Student: The target is a DNA polymerase beta domain protein region from Halobacteria: MFQAPVRAFVHRVRESVEEADAIEGLVGIVVFGSVARGTADRGSDIDLFVVVDGDRTTARRLVTDVVGDLRGQRFDGDRFDFEPYVESAASAKRAREKLQEVFEEGLTVYGDDQLQSIRKAVFADE

The starting nanobody, numbered sequentially along its chain, is: DVQLQASGGGSVQAGGSLRLSCVASQNIAGIYILGWYRQVPGSQRERVALILGSRIEYAGSVEGRFTISRDNAKNSIYLQMNNLKPEDSAVYYCRARDGTDYWGQGTQVTVSS

Predicted complex (target, then binder):
């Protein structure tokens, strides 16, 4: 049910980031919440955590535009609501507790080596 | 593969208008990134206008004078160029990106004083 809309979100965000001067690159996208837990139904939002290397404000705008475009699209006859959370790699260090929750329950659907470094950092030294 | 054919260039006096067209070999409705770029000899190709989904961006030097649009029914991308200036003279290339970049062959625009 959720694979096609998630794949479309990842594809559009990757393309959008590549065109933005203020963003060096896409670091990762993690699905979390009820979709990641396997408890989602037709009324559930698709919760997505997006990390970029670059300006967070620009990234939030790009992701908001992607969500708006995807709301107009049907996936096997269904429409989906997306709930994105966007951070920069720099600001992710300040959101350690939130990122621990996301990484513990979440499913990584896009990630580079920098995402793995962030994951290690948020779980380092208990 | 997407093949793009650009047309509509020509010679015009400063203050004039031209409309560039770019016809794609495939249905462009699913193509998220479309654009127009220009290049003068000896310089790098520069972005003029970009469609990114529902978002449109322009180079500062053309904002207010140029309008990019798409017509999915005709598989076409347009660049309406108004109030043309001599510094707008260049070869104009259309672009489509769907995982890979595809470029038109270019169309010459020449604006005389």
């Amino acid at each position: 049910m959720f694979q096609a809309p998630v794949r479309a979100f990842v594809h559009r965000v990757r393309e959008s980031v590549e065109e933005a001067d203020a963003i060096e690159g896409l670091v990762g996208i993690v699905v979390f919440g009820s979709v990641a837990r396997g408890t989602a139904d037709r009324g559930s939002d698709i919760d997505l955590f997006v990390v970029v290397d670059g300006d967070r404000t620009t990234a939030r705008r790009l992701v908001t535009d992607v969500v708006g475009d995807l709301r107009g699209q049907r996936f096997d006859g269904d429409r989906f609501d997306f709930e994105p959370y966007v951070e920069s790699a720099a600001s992710a260090k300040r959101a350690r507790e939130k990122l621990q929750e996301v990484f513990e329950e979440g499913l990584t659907v896009y990630g580079d080596d920098q995402l793995q470094s962030i994951r290690k950092a948020v779980f380092a030294d208990e | 593969d997407v093949q793009l054919q650009a047309s509509g260039g020509g010679s015009v006096q400063a203050g004039g208008s031209l409309r560039l067209s770019c016809v794609a070999s495939q249905n462009i409705a699913g193509i998220y990134i479309l654009g127009w770029y220009r290049q003068v000899p000896g310089s790098q190709r520069e972005r003029v206008a970009l469609i990114l989904g529902s978002r449109i961006e322009y180079a500062g030097s053309v904002e207010g004078r140029f309008t990019i649009s798409r017509d999915n029914a005709k598989n076409s991308i347009y660049l309406q160029m108004n109030n043309l200036k001599p510094e707008d003279s260049a070869v104009y290339y259309c672009r489509a990106r769907d995982g890979t970049d595809y470029w038109g062959q270019g169309t010459q625009v020449t604006v005389s004083s």

Where do they meet?

Tutor: On a largely helical, acid-rich surface. The target's E15, E19 and D21 lie along one stretch, D65 and D69 along another, and all three binder CDRs make contact. Every structure and outcome here is a prediction, with no measured affinity behind it.

Student: Binder G53, in CDR2, only grazes target D69. Is G53Y predicted to out-bind the starting design?

Tutor: Yes, by a wide margin. The ring rests on target D65 and V66, while binder L52 gains target A20 and L62, and binder S54 switches its hydrogen bonds from D69 to D65. Tyrosine probably covers surface that glycine leaves bare. This mutant becomes the best design so far.

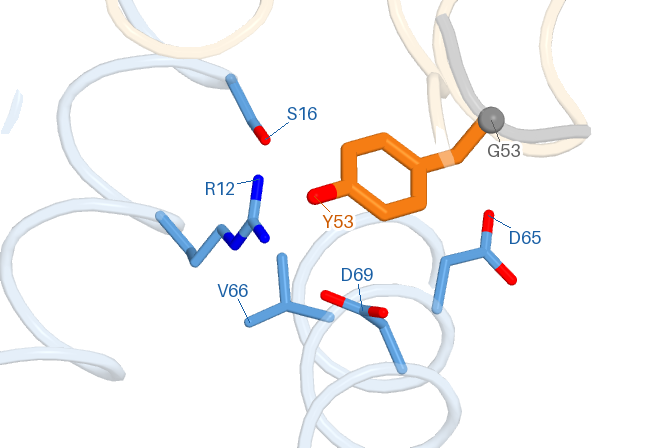
G53Y beside target R12, D65, V66 and D69, with the old residue gray, the new one orange and the target's residues blue. Only one of the repeated predictions is pictured each time, with dashes for its possible hydrogen bonds; the text counts only contacts that most of the models share.

Student: Binder R95, in CDR3, forms a salt bridge with target E19. Should R95Y count as a predicted gain in binding?

Tutor: No, as a heavy loss, so R95 stays. The mutant has no reliable docked position. Tyrosine cannot replace the positive charge that E19 seems to need.

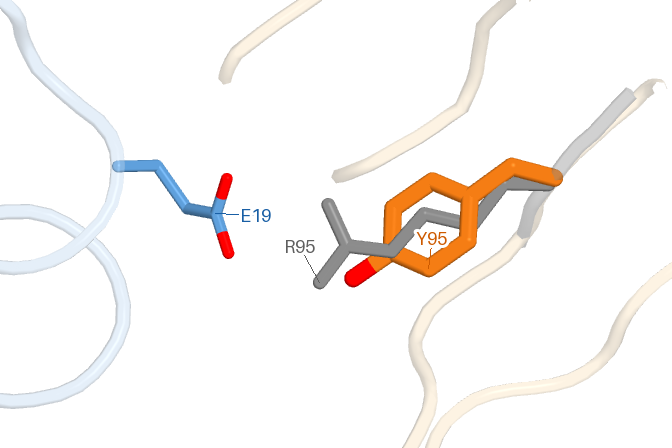
R95Y near target E19.

Student: Binder I33, in CDR1, lies against target E15 and E19. Which way would I33V move predicted binding?

Tutor: Downward, so we keep isoleucine. The binder docks differently, with valine against target E83. Isoleucine's extra carbon may help seat it on the two glutamates' nonpolar stems.

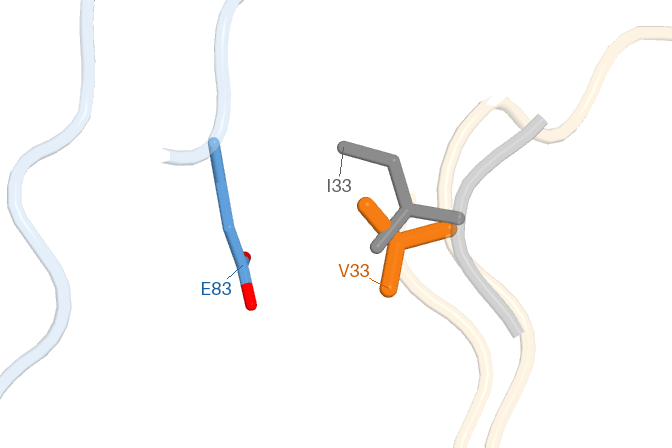
I33V near target E83.

Student: Binder Y53 rests on target D65 and V66. What affinity change is expected for Y53E?

Tutor: A large decrease, with no dependable pose. Glutamate removes the ring and brings negative charge toward target D65 and D69, which probably repel it.

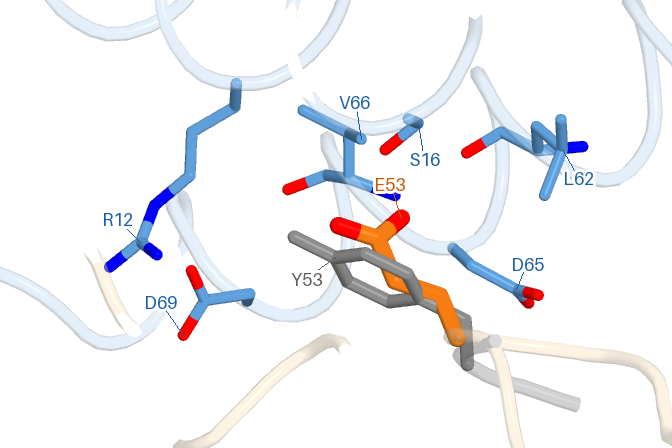
Y53E among target R12, D65, V66 and D69.

Student: And how is modelled binding affected by Y53L, at that same contact?

Tutor: Very negatively, and again the docking is uncertain. Hydrophobicity alone seems insufficient; leucine lacks tyrosine's reach, flat face and hydroxyl. Y53 stays.

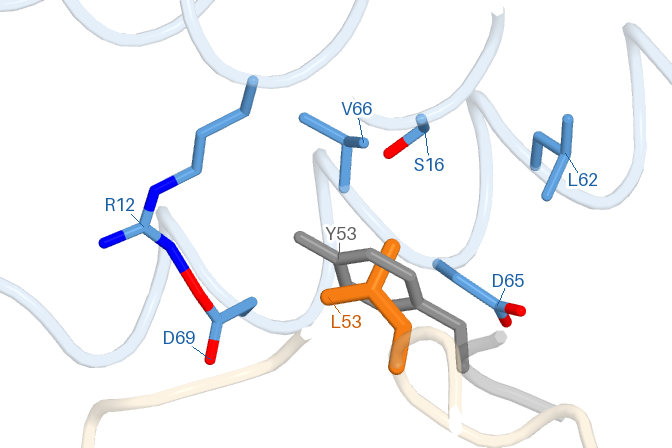
Y53L among target L62, D65, V66 and D69.

Student: Binder Y32, in CDR1, leans on target D69 and hydrogen-bonds to it. If I introduce Y32F, does predicted binding go down?

Tutor: Yes, sharply, so Y32 stays. Phenylalanine holds no lasting contact, and the pose shifts: binder Y53 leaves target D65 for R12 and E15, and binder L52 loses target A20 and L62. A wholly nonpolar ring may be a poor neighbour for D69.

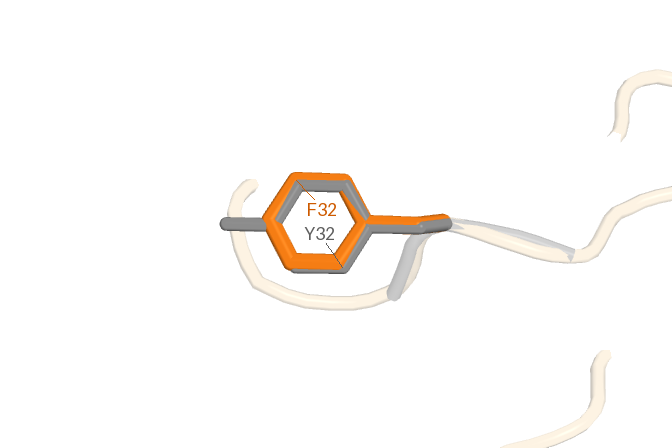
Y32F, with no target residue close enough to draw.

Student: Binder E57, in CDR2, touches target D21 and hydrogen-bonds to its backbone, though both are negative. Can E57K beat the best design so far in the predictions?

Tutor: No, it falls far short, with no convincing pose. Lysine removes the like-charge pairing but cannot accept a hydrogen bond from the backbone, which apparently matters more. We keep E57.

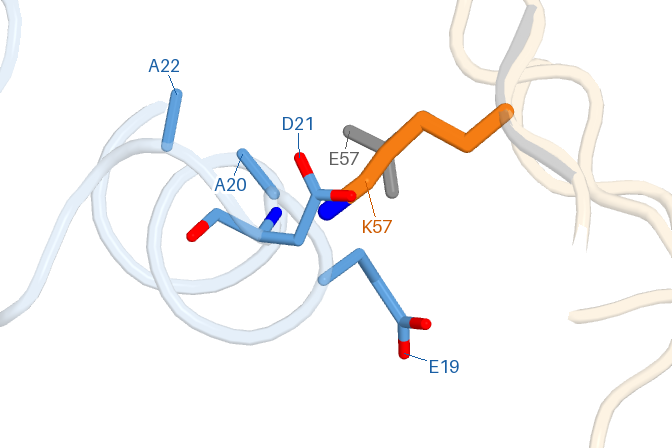
E57K beside target E19, A20, D21 and A22.

Student: Binder R97, in CDR3, lies on target E15 and forms salt bridges with E15, E18 and E19. Is R97N a gain-of-binding mutant, as modelled?

Tutor: No, it loses a great deal, and no clear pose emerges. Short, neutral asparagine presumably cannot serve this acidic cluster, so R97 stays.

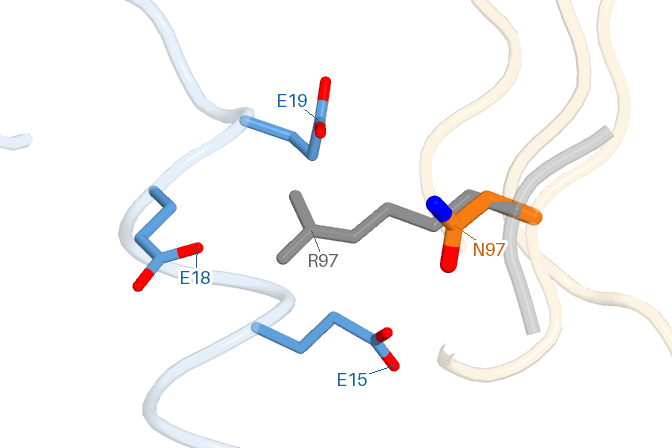
R97N facing target E15, E18 and E19.

Student: Binder R55, in CDR2, rests on target T58. In what direction, if any, is R55K expected to move binding?

Tutor: Steeply downward, so it is dropped. Lysine forms a salt bridge with target D65 but sits near the positive R61. Binder L50 also loses target E19, and binder E57 no longer rests on D21. The new charge pair apparently cannot offset those costs.

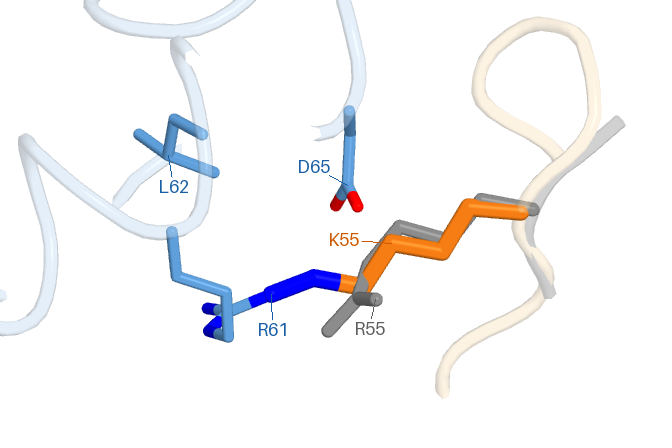
R55K near target R61, L62 and D65.

Student: Binder S54, in CDR2, hydrogen-bonds to target D65 through both backbone and side chain. What is the expected affinity change for S54Y?

Tutor: A large decrease, leaving no trustworthy pose. Tyrosine is probably too bulky where the loop runs so close to the helix. Serine stays.

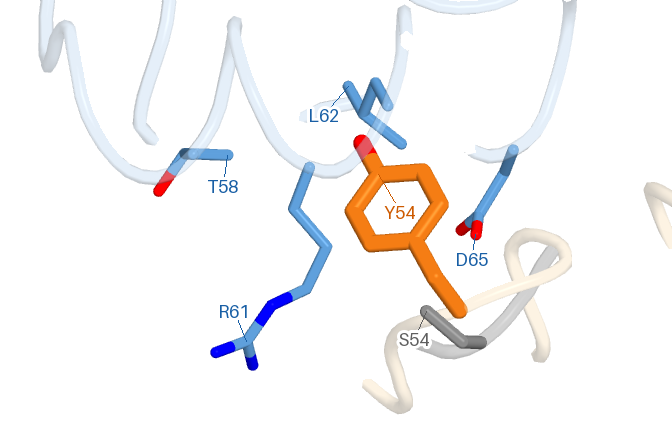
S54Y beside target T58, R61, L62 and D65.

Student: Back to binder R55, on target T58. How does R55L affect predicted binding?

Tutor: Positively, and this mutant is now the best design so far. Leucine covers target T58 and L62, binder S54 adds hydrogen bonds to target R61, and binder E57 reaches target A20. That comes despite binder L52 losing target E19, and binder R97 losing its bridges to E18 and E19. An uncharged side chain likely suits this partly nonpolar patch beside R61.

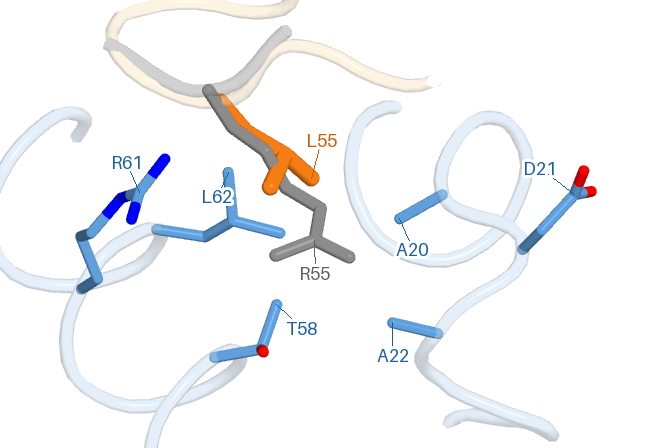
R55L near target T58, R61 and L62.

Student: Binder L55 now covers target T58 and L62. If I introduce L55Y, does modelled binding drop?

Tutor: No, it holds about steady, and leucine stays. Tyrosine keeps both contacts and adds target A20, but binder L52 loses A20, so the two may cancel.

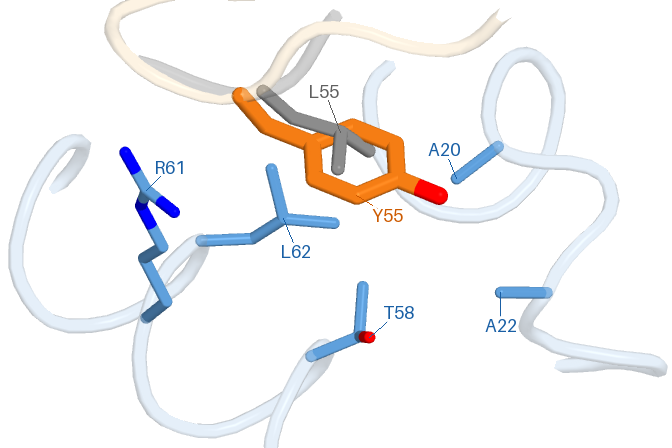
L55Y near target A20, T58 and L62.

Student: Binder R97 retains its salt bridge with target E15. Could R97E be predicted to out-bind the best design so far?

Tutor: No, it falls well behind, without a credible pose. Reversing the charge probably turns attraction into repulsion. With R97N, it suggests that this position needs its positive charge.

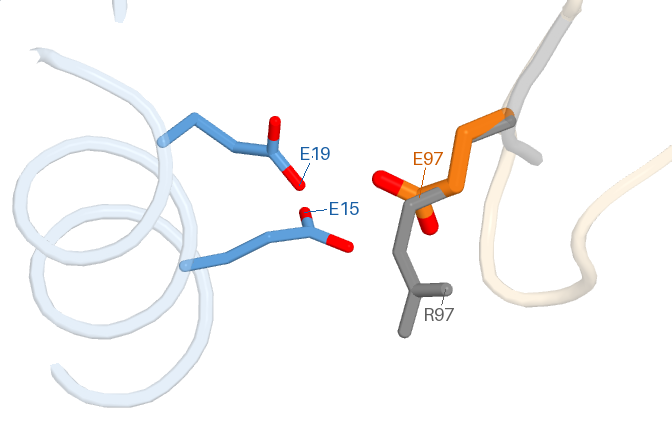
R97E facing target E15 and E19.

Student: Binder Y32 still touches and hydrogen-bonds to target D69. Should Y32N be considered a predicted gain?

Tutor: No, it is roughly neutral, so Y32 stays. Asparagine only brushes target R12 and D69; binder L52 regains target E19, while binder L55 loses T58. So neither the ring nor its hydrogen bond seems essential. Polarity may explain why asparagine is tolerated and phenylalanine is not, though Y32F is made before R55L, which clouds the comparison.

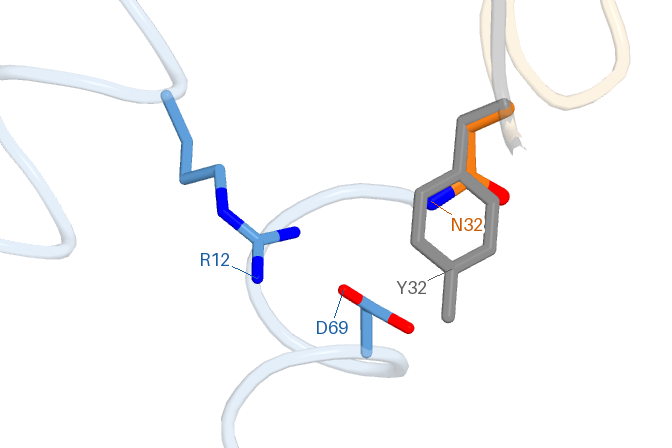
Y32N near target R12 and D69.

Student: Binder S54 now hydrogen-bonds to both target R61 and D65. Which way would S54T move computed binding?

Tutor: Neither way, really, and serine stays. Threonine keeps those bonds and also presses on D65, while binder L52 picks up target E19. A small side chain with a hydroxyl appears to be enough.

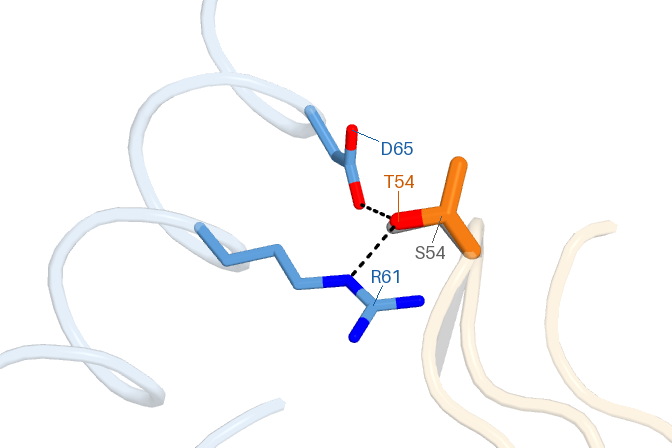
S54T beside target R61 and D65.

Student: In the best design so far, binder Y53 rests on target D65 and V66 and also hydrogen-bonds to R12. What should we expect of Y53F's affinity?

Tutor: A predicted decrease, so tyrosine stays. Phenylalanine still lies on D65 and V66 and adds target D69, but cannot hydrogen-bond to R12. The hydroxyl seems to contribute, while the heavier losses with leucine and glutamate suggest the ring does too.

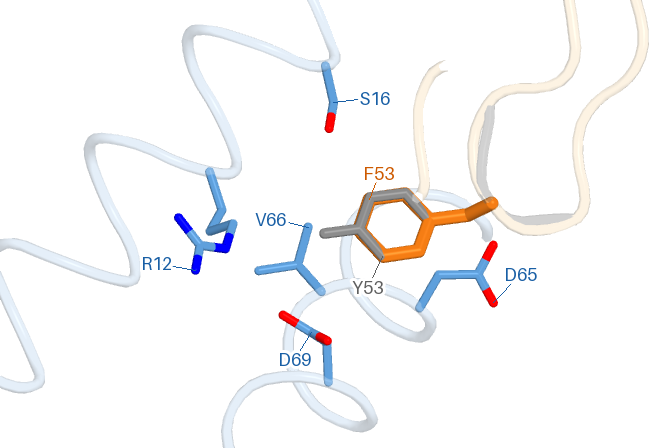
Y53F among target R12, D65, V66 and D69.

Student: Binder L52, in CDR2, sits against target S16, A20 and L62. How is predicted binding affected by L52F?

Tutor: Very negatively, with no settled pose, so we keep L52. Leucine fits between two stretches of the target, where a larger, rigid ring probably lacks room.

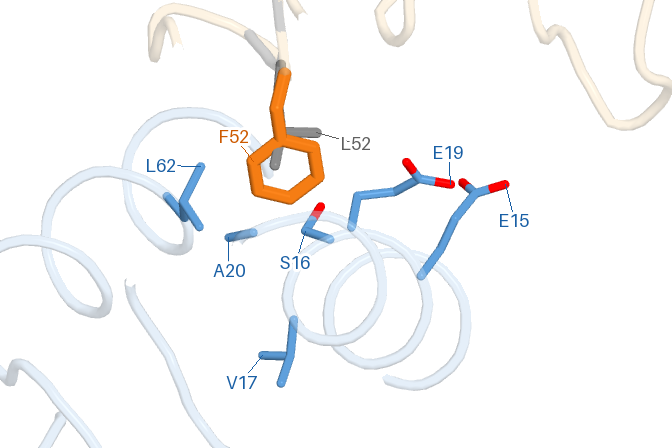
L52F among target S16, E19, A20 and L62.

Student: If I introduce L55V, where the binder's leucine covers target T58 and L62, does predicted binding go down?

Tutor: No, it stays about level, and leucine is retained. Valine touches target T58, R61 and L62, and binder L52 gains target E19. Since leucine, tyrosine and valine fare alike, uncharged packing seems to matter more here than size.

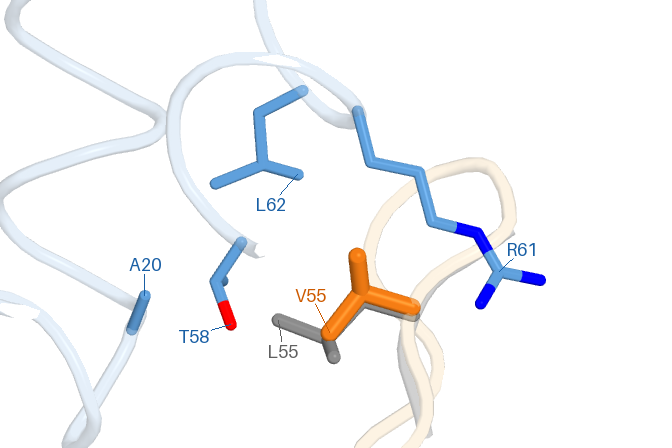
L55V near target T58, R61 and L62.

Student: Which design is best overall?

Tutor: G53Y/R55L, which has a confidently modelled interface and is predicted to bind far better than the start. Its sequence is: DVQLQASGGGSVQAGGSLRLSCVASQNIAGIYILGWYRQVPGSQRERVALILYSLIEYAGSVEGRFTISRDNAKNSIYLQMNNLKPEDSAVYYCRARDGTDYWGQGTQVTVSS

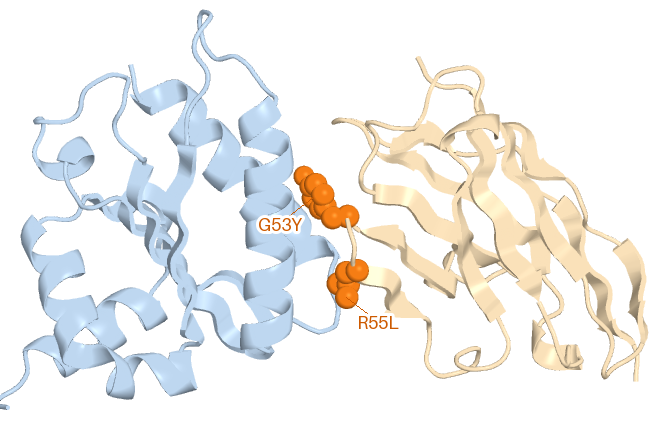
The whole final complex, with the target pale blue, the binder pale orange and the changed side chains as orange spheres.

Student: So what does this target want from a binder?

Tutor: The predictions favor a close-fitting CDR2: leucine at 52 against target S16, A20 and L62; tyrosine at 53, its ring on target D65 and V66 and its hydroxyl toward R12; serine or threonine at 54 for target R61 and D65; an uncharged packing residue at 55 over target T58 and L62; and glutamate at 57 for the target backbone at D21 and A22.

They also favor arginines at binder 95 and 97, paired with target E19 and E15, isoleucine at 33 against those same glutamates, and a polar residue at 32 near target D69. Binder R47 and L50 also meet target E19, but remain untested.

They disfavor bulky rings at binder 52 or 54, phenylalanine at 32, shortening 33, replacing the tyrosine at 53, and removing either CDR3 arginine. Even on this acidic surface, positive charge is not favored everywhere: lysine fares poorly at both 55 and 57.